Recognition of a KTSC domain-containing protein by a small binder

The target is a KTSC domain-containing protein from a Flavobacteriales bacterium, and the sequence used may be just one domain of it. Its binding site is formed mainly by helices, with nonpolar and aromatic side chains set among charged ones.

Target sequence: MKKIADSRKLLGTLPSATLQDLSARYKTLMKQHHPDKFTDEKEKAEAESYSKHLIDAYHFLVSIAPETHARNIEEYTLTTGTGAITDWHYQAQTLKLTFGDGTEYEYYHVPSNIYNKFLNNQSSLRFARRHICSSFTRRRLAKKTADEQK

Starting minibinder, 69 residues: SEEKKEKIKKELIKLVKKNGLEPEEVELEIEIFDEFDAGLFDFSFKIKNGDEKIIEKIKYELDMFIASQ

Here is the predicted structure of the unmutated complex.
Amino acid sequence: MKKIADSRKLLGTLPSATLQDLSARYKTLMKQHHPDKFTDEKEKAEAESYSKHLIDAYHFLVSIAPETHARNIEEYTLTTGTGAITDWHYQAQTLKLTFGDGTEYEYYHVPSNIYNKFLNNQSSLRFARRHICSSFTRRRLAKKTADEQK
Amino acid sequence: SEEKKEKIKKELIKLVKKNGLEPEEVELEIEIFDEFDAGLFDFSFKIKNGDEKIIEKIKYELDMFIASQ
């Protein structure tokens, strides 16, 4: 999965970057590349495209950050500890799990042998709790905005 | 930090109007999260009857506004 590496390249941050480091880089780059700084239509369009990629990369890196996980650990423990797994999707070493409370998480760099063991386990939830939920970089999937509901 | 949340809410309402939507005629629900000590904000909102392209434009412009704060 190149999304993590590509996002870090775009922000110019190390894997050890804190949320403060991510925020500082994000604000600096957004200020330098704001479309309103340009009058030429081609340059403005390029700045708009760049800023959209930067926004996506920033929100993604925030969502997988250890500090974000720590803040949300109580909710995560409830979701993974008490709910069933109601659906899943696996592609290109990315595993998406849907839990009984309707919450979805993506897990990155999940080897296919781990996924096959998950599929074949008599208790998918117990296997996921032991070998997936705390073992791989993850994010909670973003909730749709107000325009995307119904 | 409540001042920043209110500023973000005012900007969202302004952006909704700028793009031809009436805040009182749409179901505009705003959740603004101070997710982290660094003053980061995440947000969500609902607009009933909004065109998807207009709503994506509003999201983009709001993200730009928040980044400038």

All structures and binding effects described here are computed predictions, not laboratory measurements.

The starting binder leans on its second helix. Its Y60 lies against the target's E48, S51, K52 and I55 and hydrogen-bonds to S51, while its D63, M64 and A67 continue the contact. A loop and the second strand add to the interface. Each mutant is built from, and compared with, the running best, initially this design.

The first mutant carries L40D and D42E in the second strand. L40 rests against the target's S23 and Y58, and D42 grazes its H59. In the prediction, this variant behaves as a severely compromised binder. The model cannot place it reliably. Burying a carboxylate where a leucine sat is a likely cost, although the changes are not separated.

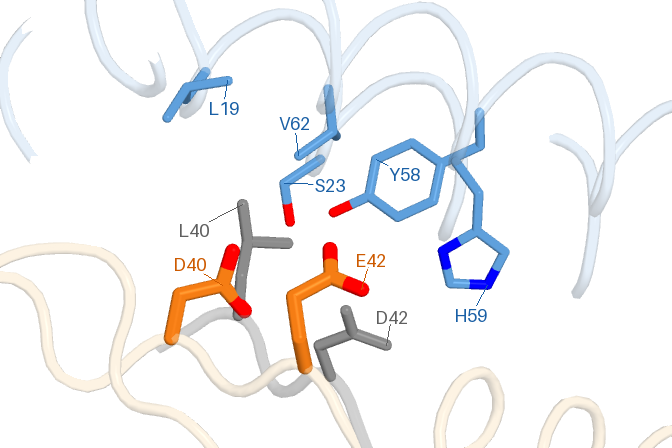
L40D and D42E, laid onto the earlier pose near target L19, S23, Y58 and H59, with old side chains gray, new ones orange and target residues blue. Each close-up shows one of several predicted models, with close polar atoms joined by dashes; only those that persist from model to model count as bonds in the text.

F36G and L40A shrink the same leucine and a loop phenylalanine that touches the target's L19, T68 and R71. If both are applied, binding is expected to stay about flat, so the running best stands. G36 makes no lasting contact and Y60 loses its hydrogen bond, but the binder shifts. Its A40 and F33 reach the target's L19, its E31 pairs with R140, and its D37 forms a backbone hydrogen bond with K27. These gains may offset the losses.

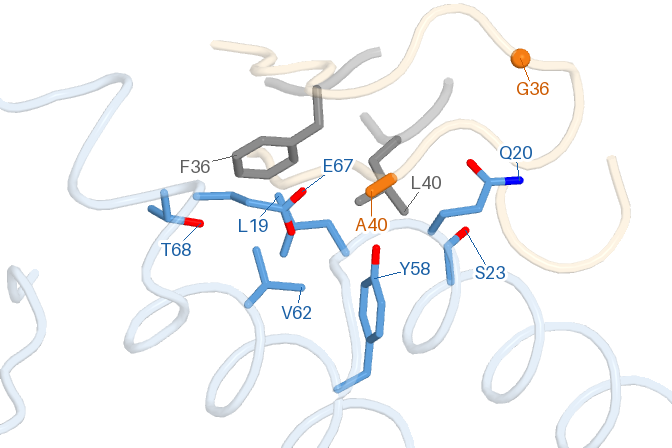
L40A and F36G near target L19, S23, Y58 and T68.

F45I, in the second strand, and E52K, in the second helix, replace residues with no stable target contact. The pair seems to leave predicted affinity intact and is not kept. Neither new residue engages the target, which fits the neutral result, though a shift in pose takes the binder's L40 off the target's S23.

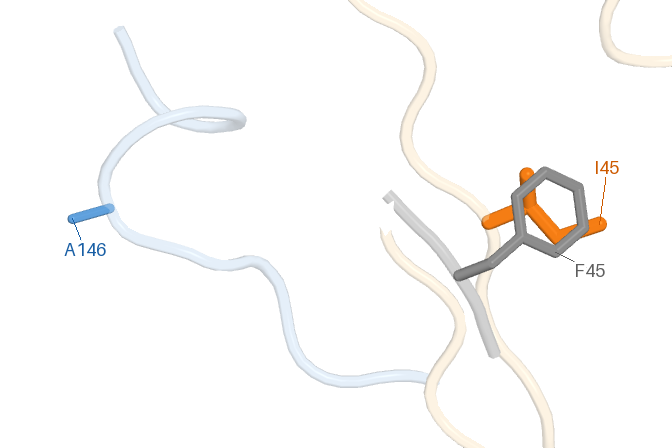
F45I near target A146.

F45K is next combined with A67M, at a helix alanine that sits against the target's Y26 and M30. By the model's reckoning, this variant is a much weaker binder than the running best. No dependable pose emerges. Methionine may crowd a space suited to alanine, or lysine may unsettle the binder's own fold.

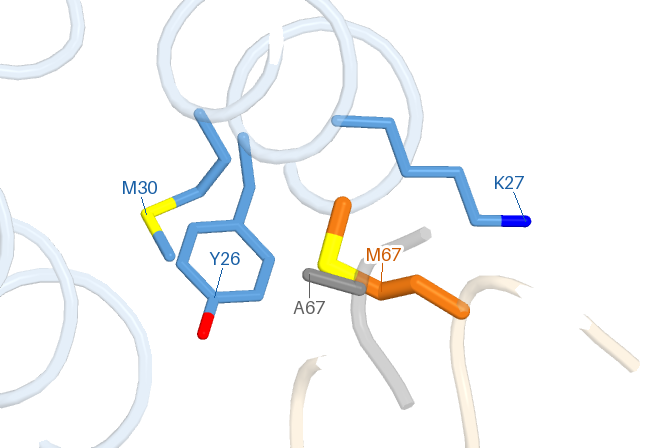
A67M near target Y26, K27 and M30.

F45Y comes with K59E, which reverses the charge of a helix lysine paired with the target's E148. The complex is predicted to bind less tightly than the running best. Its pose is uncertain. Turning a salt bridge into a repulsion could explain this, but position 45 may also favor nonpolar side chains, having so far accepted only isoleucine as a substitute.

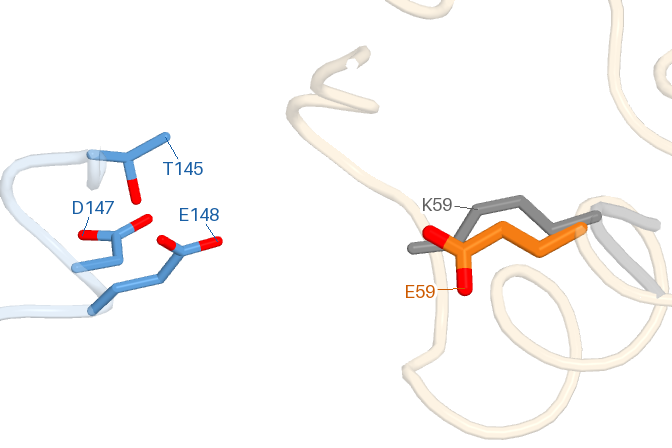
K59E near target T145, D147 and E148.

E56Y and D63L both lie in the second helix. E56 has no regular target partner, whereas D63 touches the target's I55 and hydrogen-bonds to its H59. As modelled, the variant behaves as a badly compromised binder. It cannot be docked with confidence. Leucine cannot hydrogen-bond to histidine, a plausible cause, although the tyrosine may contribute.

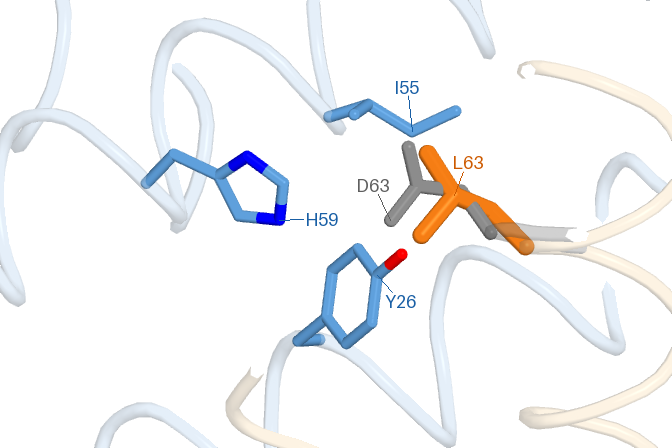
D63L near target Y26, I55 and H59.

In the same helix, I54T alters a residue outside the interface, and M64L one that meets the target's M30, H34, P35 and S51. With these changes, predicted binding goes up, and the mutant becomes the running best. L64 keeps M30, H34 and P35, T54 stays clear of the target, and the binder's L40 leaves S23 as the pose adjusts. Leucine, being less flexible than methionine, may suit this patch, but the contacts show no obvious gain.

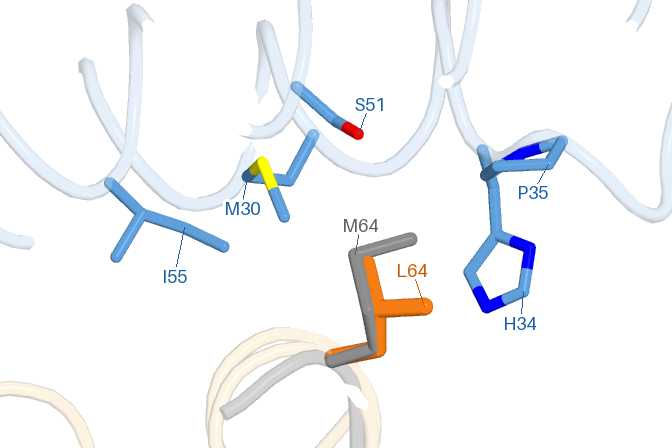
M64L among target M30, H34, P35, S51 and I55.

F33M, in the first strand, and F36Y replace neighboring rings. F33 now touches the target's L19, E67 and R71, and F36 its L19, Q20 and E67. The pair seems to enhance predicted affinity and is carried forward. The binder shifts, leaving M33 without a firm contact, while Y36 settles against the target's Y58 and V62 and makes a backbone hydrogen bond with R71. The binder's D37 and L40 reach the target's S23, and L40 also meets Y26. The benefit may come from this reseating as a whole.

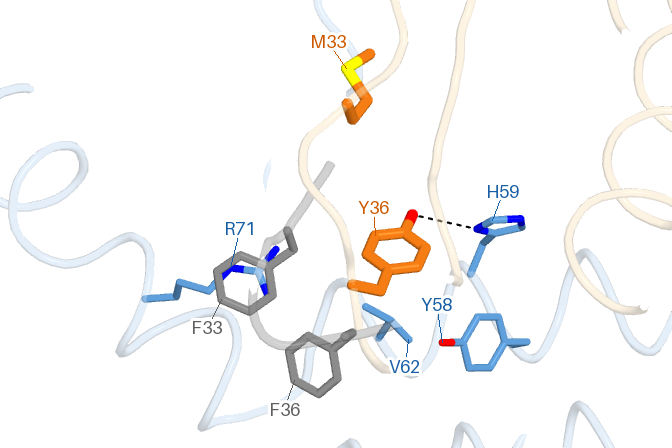
F36Y and F33M near target Y58, H59, V62 and R71, with the old binder laid onto the new pose.

The next mutant combines A38P, L40V, D42E and S68M. The loop residue A38 has a backbone hydrogen bond with the target's K27, L40 lies against S23, Y26, K27 and Y58, and D42 brushes H59. The binder's S68, in the second helix, has no steady partner. The model rates this variant a stronger binder than the running best, which it replaces.

In the shifted pose, P38 only skims the target's K27 and V40 moves to L19. E42 hydrogen-bonds to H59 and touches V62, while M68 lies along M30, K31 and H34. The binder's E31, I32 and M33 also gain contacts, though its D37 leaves the target's S23. The longer reach of glutamate and methionine probably helps, but no change is isolated. Since D42E is tolerated here, L40D becomes the likelier cause of the first mutant's loss.

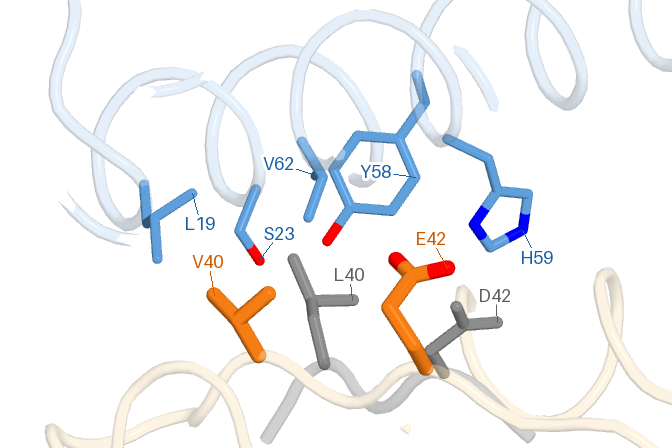
L40V and D42E near target L19, S23, H59 and V62, with the old binder laid onto the new pose.

I32F, D34E, V40I and I66R follow together. I32 has a backbone hydrogen bond with the target's R71, D34 and V40 touch its L19, and I66 grazes its K27. The modelled complex binds far less tightly than the running best. The pose moves, F32 loses the hydrogen bond, and the other new residues make only glancing contact. The binder's E31 parts from the target's R140, and its M33 from T68 and R71. Enlarging several residues at once may dislodge this edge of the binder.

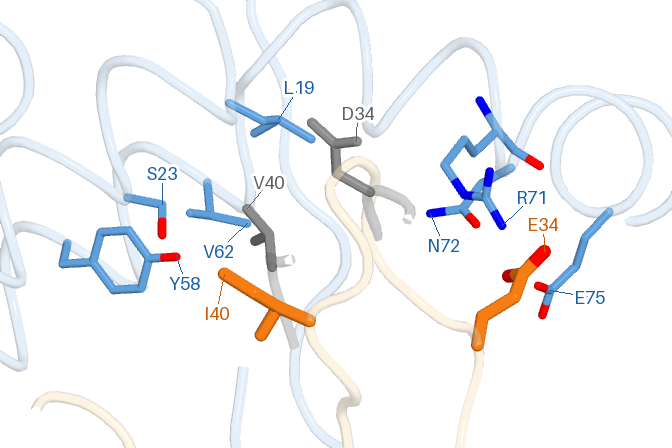
V40I and D34E near target L19, S23, Y58 and R71.

M33L changes a residue now resting on the target's T68 and R71, and D63R replaces the aspartate bonded to its H59. This variant behaves as a greatly compromised binder in the prediction. The model finds no reliable placement. Arginine is long and positive and cannot accept a hydrogen bond as aspartate does, so it is a reasonable suspect, though M33L is not cleared.

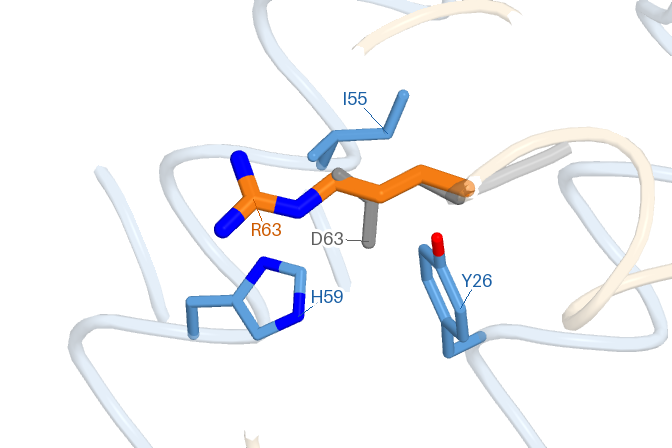
D63R near target Y26, I55 and H59.

G39P alone alters a loop glycine in faint contact with the target's S23 and K27. If it is applied, binding is expected to rise, and it joins the running best. P39 forms a backbone hydrogen bond with S23. The binder's E35 pairs with the target's R71, and its Y36 touches L19 and hydrogen-bonds to E67, while its I32, M33 and V40 give up contacts. Proline restricts the backbone and probably holds the loop in a shape that fits.

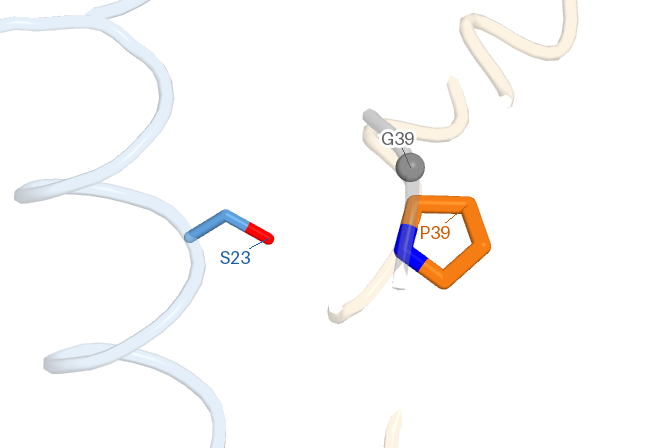
G39P beside target S23.

S44E, also alone, changes a second-strand serine with no consistent target contact. It seems to leave predicted affinity about unchanged and is not retained. E44 reaches the target's A142, but alanine offers a carboxylate no polar side-chain partner, so the contact probably adds little.

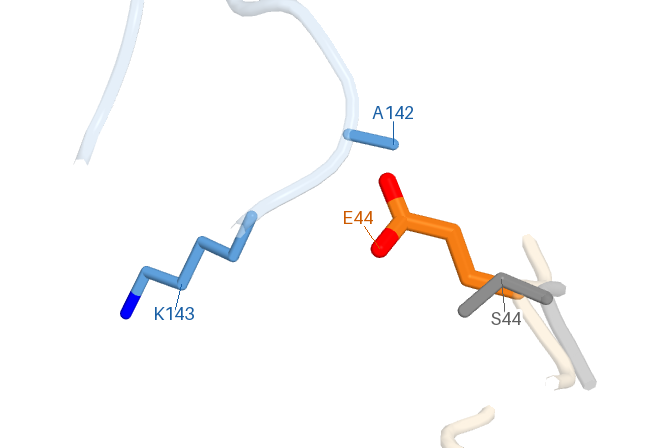
S44E near target A142 and K143.

Y36F accompanies D51S, a loop change away from the interface. Y36 lies against the target's L19 and Q20 and hydrogen-bonds to its E67. According to the model, this variant is a far weaker binder than the running best. F36 keeps only L19, and S51 makes no contact. The binder's P38 also loses a backbone hydrogen bond with the target's S23, and its M68 leaves M30. The tyrosine hydroxyl appears to matter in this loop arrangement, though D51S could act through the fold.

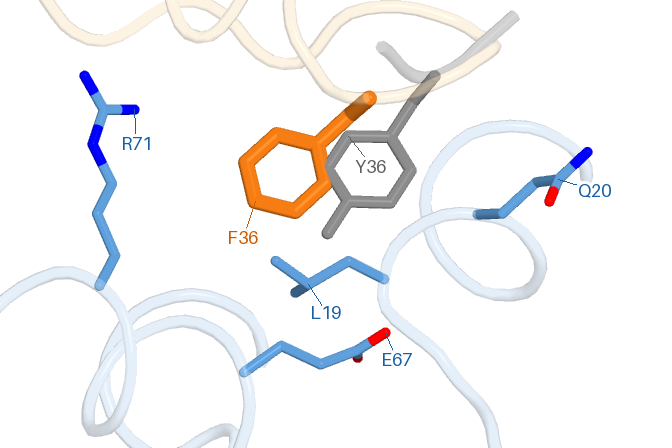
Y36F near target L19, Q20, E67 and R71.

A67V and M68I put beta-branched residues in the second helix. A67 touches the target's Y26 and M30 and has a backbone hydrogen bond with K27, while M68 meets M30, K31 and H34. The complex is computed to bind much less tightly than the running best. The binder adopts a different pose, with V67 against the target's Y58, H59 and V62, and I68 against V62 and T68. As with A67M, the result suggests little room at position 67, although neither change is tested alone.

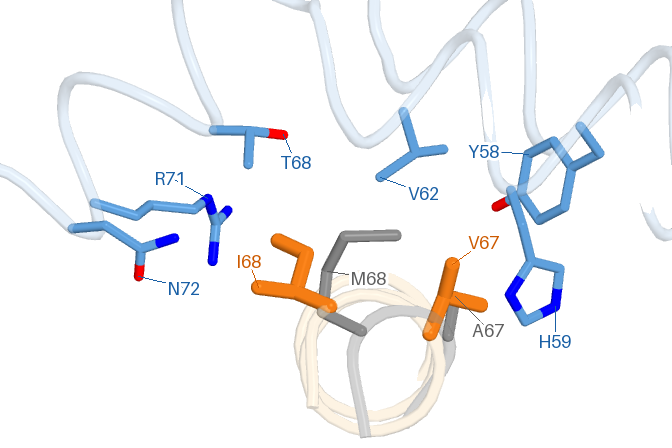
M68I and A67V near target Y58, H59, V62 and T68, with the old binder laid onto the new pose.

E35R reverses the loop charge paired with the target's R71, and D63E lengthens the acid bonded to its H59. As modelled, the variant behaves as a severely compromised binder. R35 loses the salt bridge. E63 keeps I55 and the bond to H59, but the binder's E42 loses its own bond to H59 and its contact with V62. Charge repulsion and competition for the histidine may both contribute.

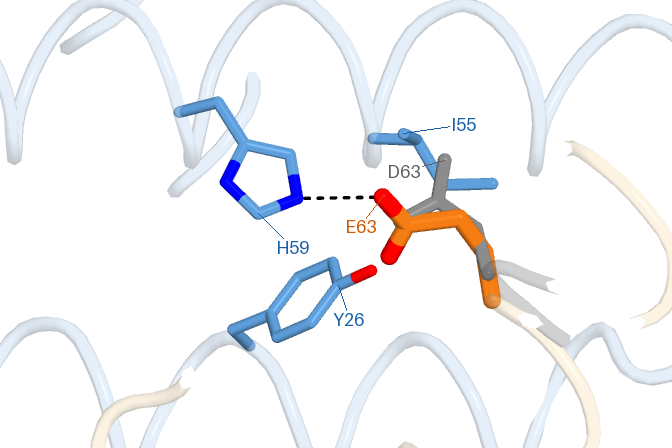
D63E near target Y26, I55 and H59.

M33W enlarges a residue touching the target's R71, and F41V shrinks a second-strand residue that grazes its H59. With both applied, predicted binding goes up, and both are kept. W33 spreads across the target's L19, V62, T68 and R71, while V41 remains marginal. The binder's E42 lies closer against the target's H59 and its Q69 gains a backbone hydrogen bond with K27, though its E31 loses a salt bridge with R71. The broad indole ring is the likelier source of the gain, but F41V may share in it.

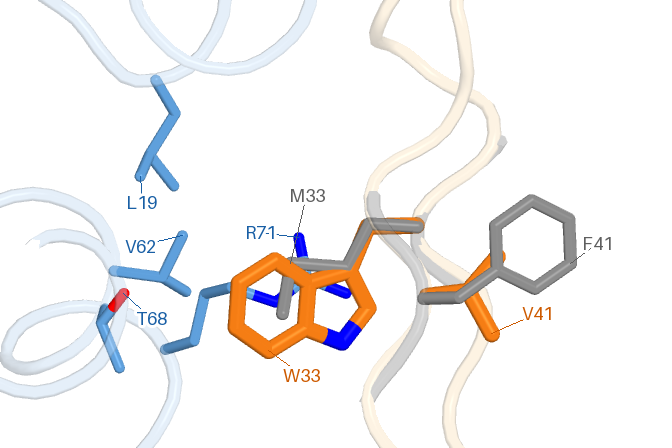
M33W and F41V near target L19, V62, T68 and R71.

This mutant is the best design overall, with a confidently modelled interface and far better predicted binding than the start. Its accumulated changes are F33W, F36Y, A38P, G39P, L40V, F41V, D42E, I54T, M64L and S68M.

Final sequence: SEEKKEKIKKELIKLVKKNGLEPEEVELEIEIWDEYDPPVVEFSFKIKNGDEKTIEKIKYELDLFIAMQ

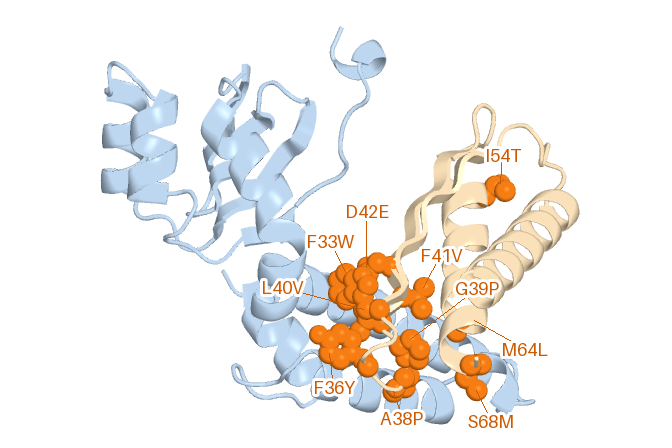
The final complex, with the target pale blue, the binder pale orange and side chains that differ from the start as orange spheres.

The predictions favor a binder that grips with both its second helix and its strand-and-loop region. In the helix, Y60 covers the target's E48, S51, K52 and I55, the nonpolar L64 and M68 flank its H34, and a small A67 fits against its Y26 and M30. The target's H59 is best met by two acids, a short one at binder position 63 and a longer one at 42. In the first strand and loop, the favored residues are a large aromatic at 33 for the patch around target L19 and V62, an acid at 35 for target R71, a tyrosine at 36 for target E67, and prolines at 38 and 39 beside target S23.

The predictions disfavor a charge at binder position 40, bulk at 67, a positive residue at 35, loss of the hydroxyl at 36 in the final loop, and each replacement tried for D63. All of these cautions rest on mutants with more than one change, so they are less certain than the predicted benefit of proline at 39.